# Fitting a helical minibinder to a DUF1540 protein

How can two helices grip a patch of loops where nonpolar side chains lie among charges and exposed backbone? That is the problem posed to a 66-residue minibinder by its target, a bacterial DUF1540 domain-containing protein.

Target sequence: MASAMPVISSCEVSSCFYNAGKMCHAPAINVGSEHAACDAFMSDGKGRHSARKDVGLVGACHIEECRFNDDMTCAAASIVVLGHGGHADCGTYQHR

Starting binder: NNYDKEELLLYLPVAKVSFQRSAKTKGKRAALRIVTRLSVIMIHKAFPGLSKKEIRKMVRKFLLQQ

Backbone model:
């Protein structure tokens, strides 16, 4: 599946609008417009969450130093997103 | 023409959030360049029947809306 986007198998950031039950329900996310982190994290401070049921995918990734980065996409089988001081880091990142 | 417009429109808010976050640390010009590039790749993988040129135009228009 040359064009398949990997799934987000879990996300610890329970405050994110797209998070339900530690699963991401954005249609897809990008990684790395700042550092190796989910760019889609959003919270309105009111605890509202998306009603989507489909599991989110990884679209593109700007972190070229990650061993899984393949021409700005992710070649990992899946990723996890970890909570870190209110931030949503890619926990699958590995330096090449 | 042979794509789900409603599904496509769900990707634009994701791009907008990414842009707003990146703009806070890198400034709007750099954020626009980076987020547009990533979003074109993302949306083209999801909708390969759309040209990258069409996707870029749509994304940039959406990100620049006030």
């Amino acid at each position: 599946m040359a064009s398949a986007m990997p799934v987000i198998s879990s996300c610890e950031v329970s405050s994110c609008f797209y998070n339900a039950g530690k699963m991401c329900h954005a249609p897809a996310i990008n990684v790395g417009s700042e550092h190796a982190a989910c760019d889609a994290f959003m919270s309105d401070g009111k605890g509202r969450h998306s009603a989507r049921k489909d599991v989110g995918l990884v679209g593109a990734c700007h972190i070229e130093e990650c061993r899984f980065n393949d021409d700005m996409t992710c070649a990992a089988a899946s990723i996890v997103v970890l909570g870190h001081g209110g931030h949503a880091d890619c926990g699958t990142y590995q330096h090449r | 023409n042979n794509y789900d417009k409603e599904e496509l429109l769900l990707y634009l808010p994701v791009a907008k959030v990414s842009f707003q976050r990146s703009a806070k640390t890198k400034g709007k010009r750099a954020a626009l360049r980076i987020v547009t590039r990533l979003s074109v790749i993302m949306i083209h993988k999801a909708f390969p029947g759309l040209s990258k040129k069409e996707i870029r135009k749509m994304v940039r228009k959406f990100l620049l809306q006030q």

Every structure and outcome here is computed, and nothing is measured. Each mutant is made from, and compared with, the best design so far, called the reference. Edited residues always belong to the binder.

## K26R

Problem: K26, on helix 1, grazes target S33 and E34. What does arginine change?

Solution: The mutant ranks about level and is not kept. R26 hydrogen-bonds to the S33 backbone, but packing lost elsewhere may offset this.

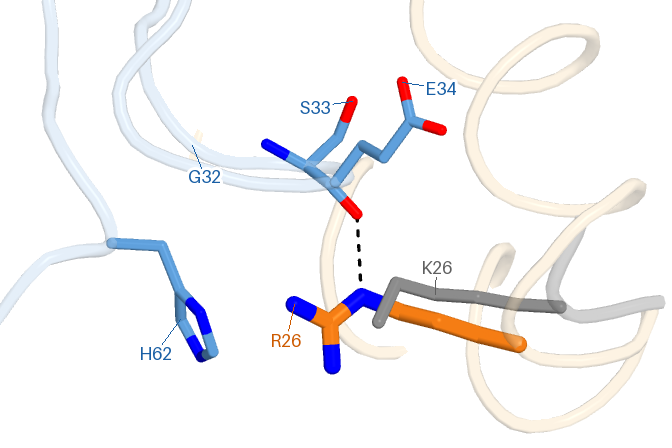
K26R near target S33 and E34, with the old side chain gray, the new orange and the target's residues blue. Throughout, dashed lines are the polar contacts of just the one model drawn; only those that persist from model to model count as bonds in the text.

## L10K/M42R

Problem: L10, on helix 1, rests against target R52. Binder M42, on helix 2, covers target A28, I29, N30 and G59. How do two positive charges fare?

Solution: Predicted affinity falls sharply. R42 hydrogen-bonds to target N30 and the A28 backbone, while K10 sits near positive R52. Repulsion or charge burial could be responsible.

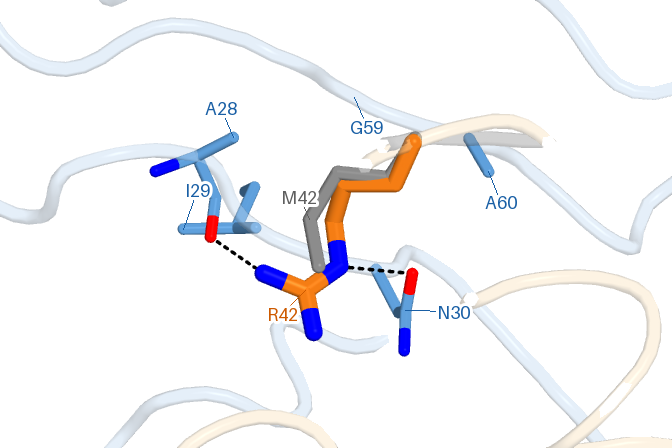
M42R beside target A28, N30 and G59.

## L10T/L38E

Problem: L10 leans on target R52, and L38, on helix 2, meets target N30, S33, A60, C61 and H62. What if both turn polar?

Solution: The mutant ranks higher and becomes the reference. T10 only brushes target P27 and R52. E38 hydrogen-bonds to target H62 but approaches negative D39. This pair alone cannot show which edit helps.

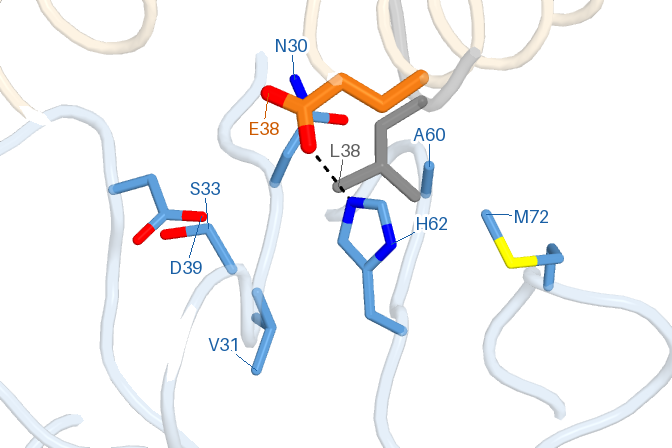
L38E among target N30, D39 and H62.

## T25S/K45G

Problem: T25, on helix 1, has no stable contact. K45, on helix 2, lies against target M5 and T73 and hydrogen-bonds to the S3 backbone. What if both shrink?

Solution: The pair ranks far lower, and its placement is uncertain. Losing the lysine's contacts is the likelier cause, though neither edit is tested alone.

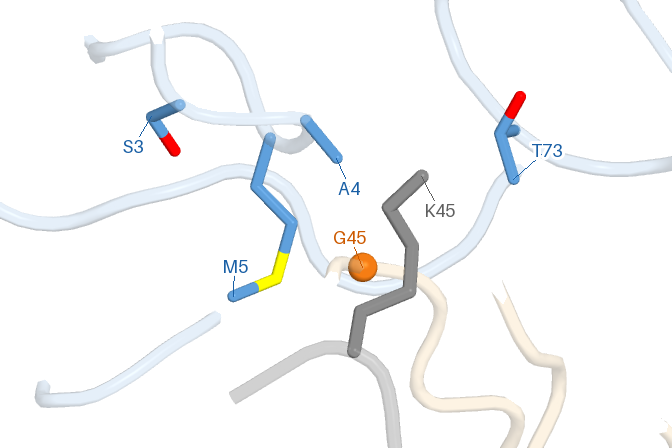
K45G near target S3, M5 and T73.

## I34Q/I41L

Problem: On helix 2, I34 skims target H62 and I41 sits against target A60 and M72. How do glutamine and leucine compare?

Solution: They rank far worse, with no reliable binding geometry. Either added polarity or altered branching might disturb the fit.

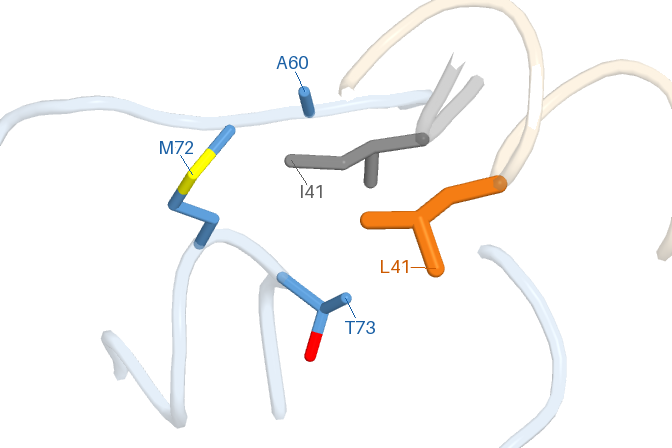
I41L beside target A60, M72 and T73.

## E38L

Problem: E38 touches target N30 and hydrogen-bonds to H62, close to D39. What happens when leucine returns?

Solution: The ranking hardly moves, so E38 stays. L38 packs against target N30, S33, A60 and H62, apparently an even trade. Since this mutant differs from the start only by L10T, that edit probably explains the earlier gain, though its contacts do not show why.

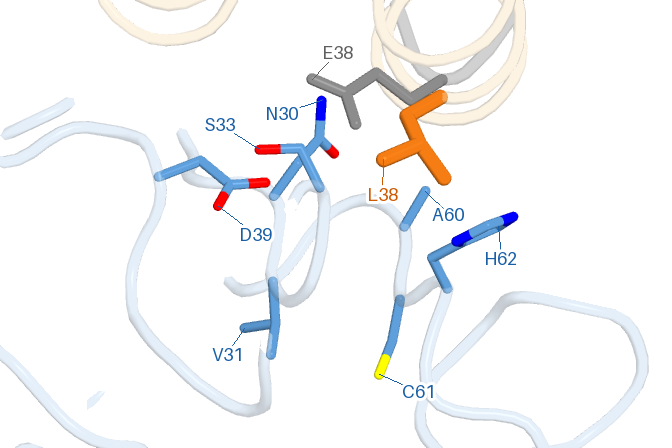
E38L among target N30, S33, A60 and H62.

## Y11H

Problem: Y11, on helix 1, lies over target P27 and A28. What does histidine do there?

Solution: It is predicted to impair binding greatly, leaving no dependable pose. The smaller, more polar ring may cover this nonpolar patch poorly.

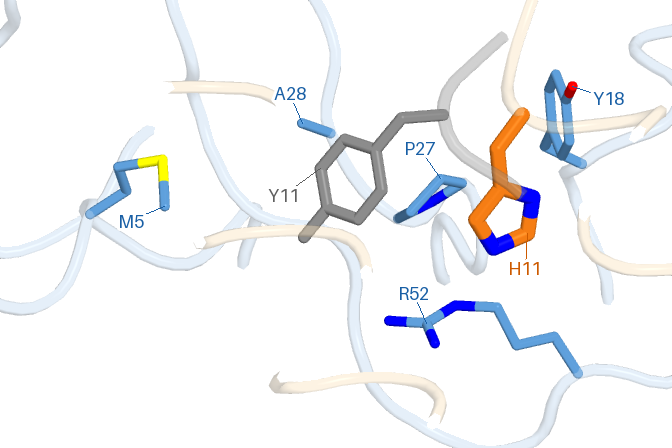
Y11H beside target P27 and A28.

## R21F

Problem: R21, on helix 1, hydrogen-bonds to the backbone of target D39 and F41. How does an aromatic ring fare?

Solution: The mutant is far inferior by the score and cannot be placed confidently. Phenylalanine's side chain donates no hydrogen bonds, which likely explains the drop.

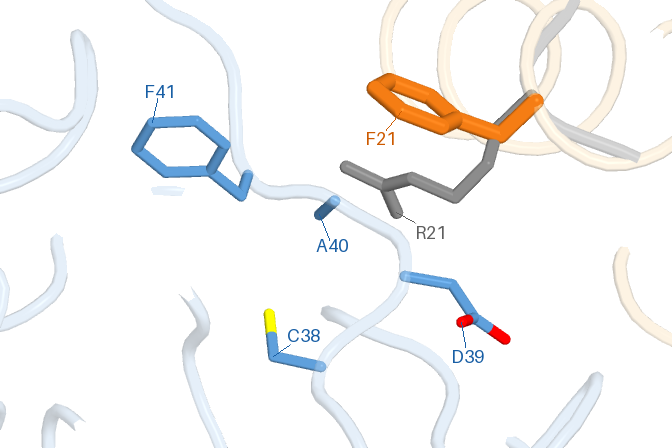
R21F, laid onto the reference's pose, near target D39 and F41.

## T10I/Y11F

Problem: T10 lightly touches target P27 and R52, while Y11 covers P27 and A28. What if both lose their hydroxyls?

Solution: Predicted affinity falls steeply, and the pose is unresolved. Tyrosine's hydroxyl may matter, although its packing contacts do not explain why, and T10I could also contribute.

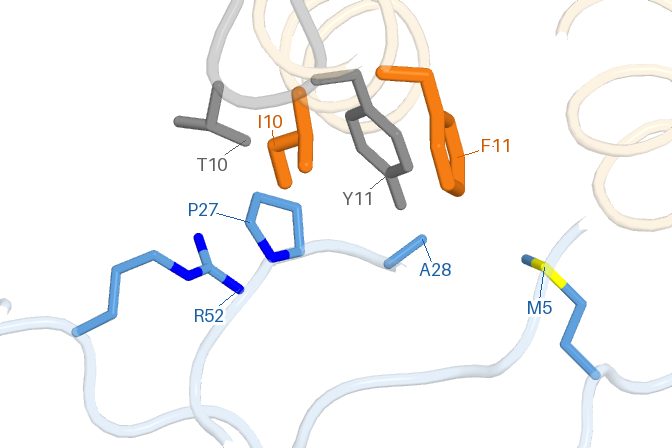
T10I/Y11F near target P27, A28 and R52.

## R37F

Problem: R37, on helix 2, rests on target M72. What does phenylalanine change?

Solution: The edit is predicted to improve binding and joins L10T/L38E in the reference. F37 meets the same methionine, whose nonpolar side chain plausibly prefers a ring to a charge.

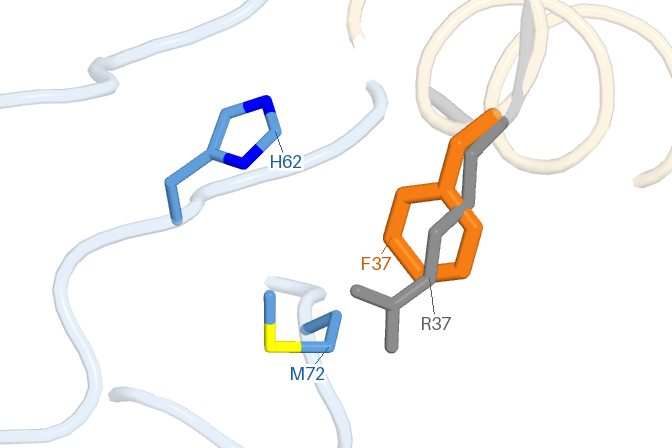
R37F beside target H62 and M72.

## S18T

Problem: S18, on helix 1, hydrogen-bonds to the backbone of target D39. What does an extra methyl group do?

Solution: The mutant ranks lower. T18 keeps the bond and adds packing against D39, so the contacts leave the result unexplained. Threonine's weaker preference for helices is one possibility.

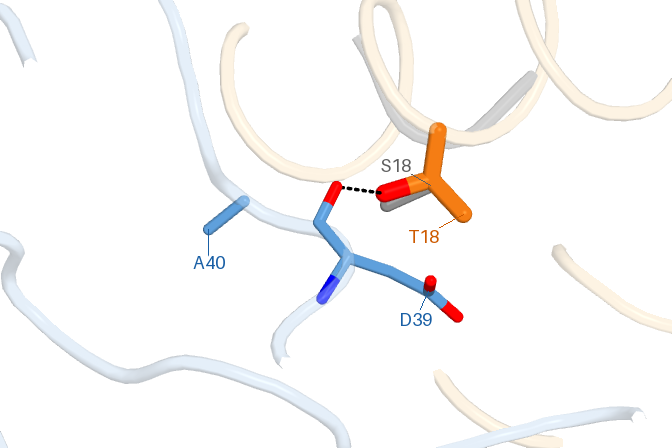
S18T beside target D39 and A40.

## S18T/K26R

Problem: S18 bonds to the target's D39 backbone. K26 now hydrogen-bonds to target S33 and forms a salt bridge with E34. How do these edits combine?

Solution: Together they rank worse. T18 retains its bond, and R26 keeps the salt bridge while bonding to the S33 backbone. The single edits point to S18T as the likely cost.

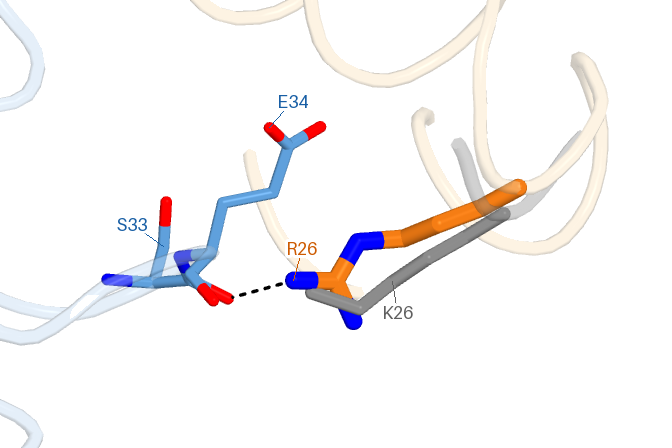
K26R beside target S33 and E34.

## Y11I/E38G

Problem: Y11 covers target P27 and A28, while E38 meets target N30 and H62. What follows from isoleucine and glycine?

Solution: The mutant ranks much lower, without a trustworthy pose. Losing tyrosine is a likely cause, but glycine also removes a side chain and may loosen helix 2.

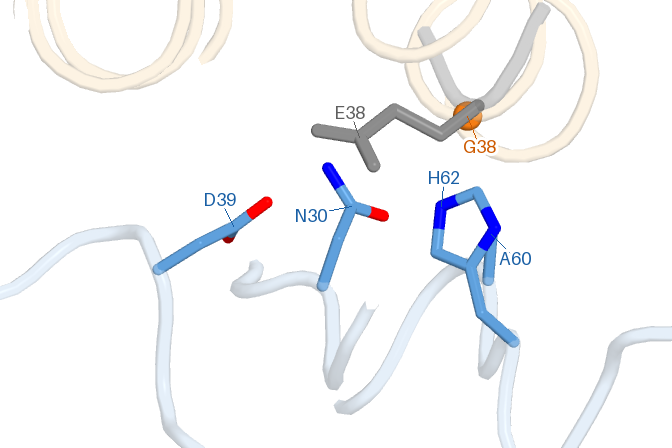
E38G, laid onto the reference's pose, near target N30, D39 and H62.

## I41L

Problem: I41 now packs against target A60. How does its isomer fare alone?

Solution: It ranks far worse. L41 touches target A60 and T73, while binder M42 loses contact with target N30. Shape seems to matter here, and this edit could account for the I34Q/I41L result.

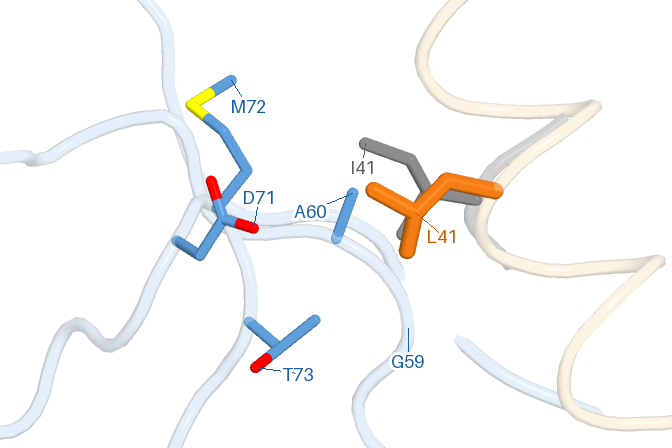
I41L among target A60, M72 and T73.

## S18T/F37K

Problem: S18 bonds to the target's D39 backbone, and F37 lies on target M72. What do threonine and lysine do together?

Solution: Predicted affinity falls a long way. T18 keeps its bond, but K37 scarcely reaches M72. The drop exceeds that of S18T alone, suggesting that losing the ring adds a cost.

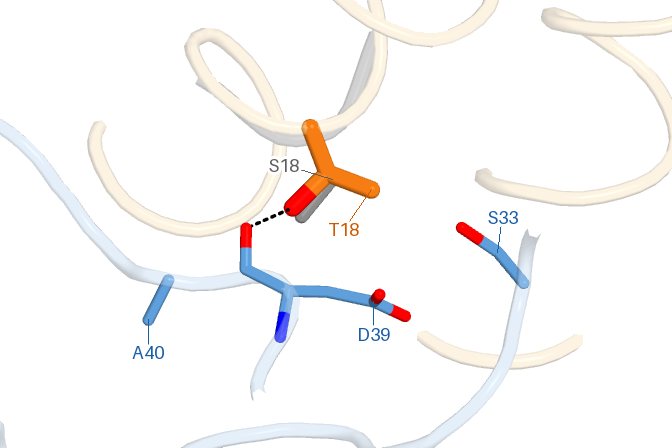
S18T near target S33, D39 and A40.

## V17T

Problem: V17, on helix 1, contacts the target's M42. What if a hydroxyl replaces one methyl group?

Solution: The mutant is inferior by the score. T17 touches target A40 instead, suggesting that the nonpolar contact with methionine is worth more.

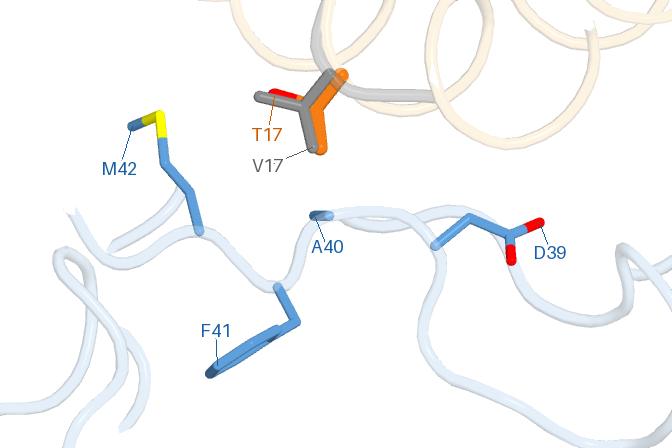
V17T near target A40 and M42.

## What this target wants

The best design carries L10T/R37F/L38E, ranks far higher than the start and has a confidently predicted interface.

Final binder: NNYDKEELLTYLPVAKVSFQRSAKTKGKRAALRIVTFESVIMIHKAFPGLSKKEIRKMVRKFLLQQ

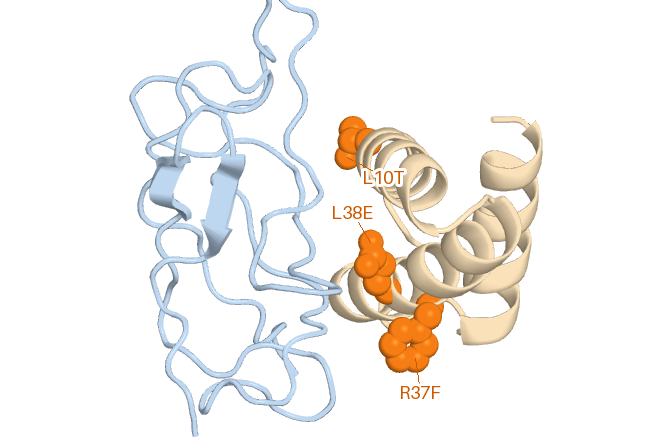
The whole final complex, with the target pale blue, the binder pale orange and the L10T/R37F/L38E side chains as orange spheres.

On helix 1, the predictions favor tyrosine at 11 over target P27 and A28, and valine at 17 against target M42. They also favor hydrogen-bond donors for the target's backbone: serine at 18 for D39, and arginine at 21 for D39 and F41. Near target R52, small, neutral threonine appears to suit position 10.

On helix 2, they favor phenylalanine at 37 against target M72 and isoleucine at 41 against target A60. Position 38 accepts glutamate or leucine. Binder M42 and K45 seem worth keeping, though that evidence comes from paired edits.

The predictions discourage positive charge at 37, or at 10 and 42 together. They also caution against assuming that similar side chains are interchangeable, since V17T, S18T and especially I41L all lower predicted affinity.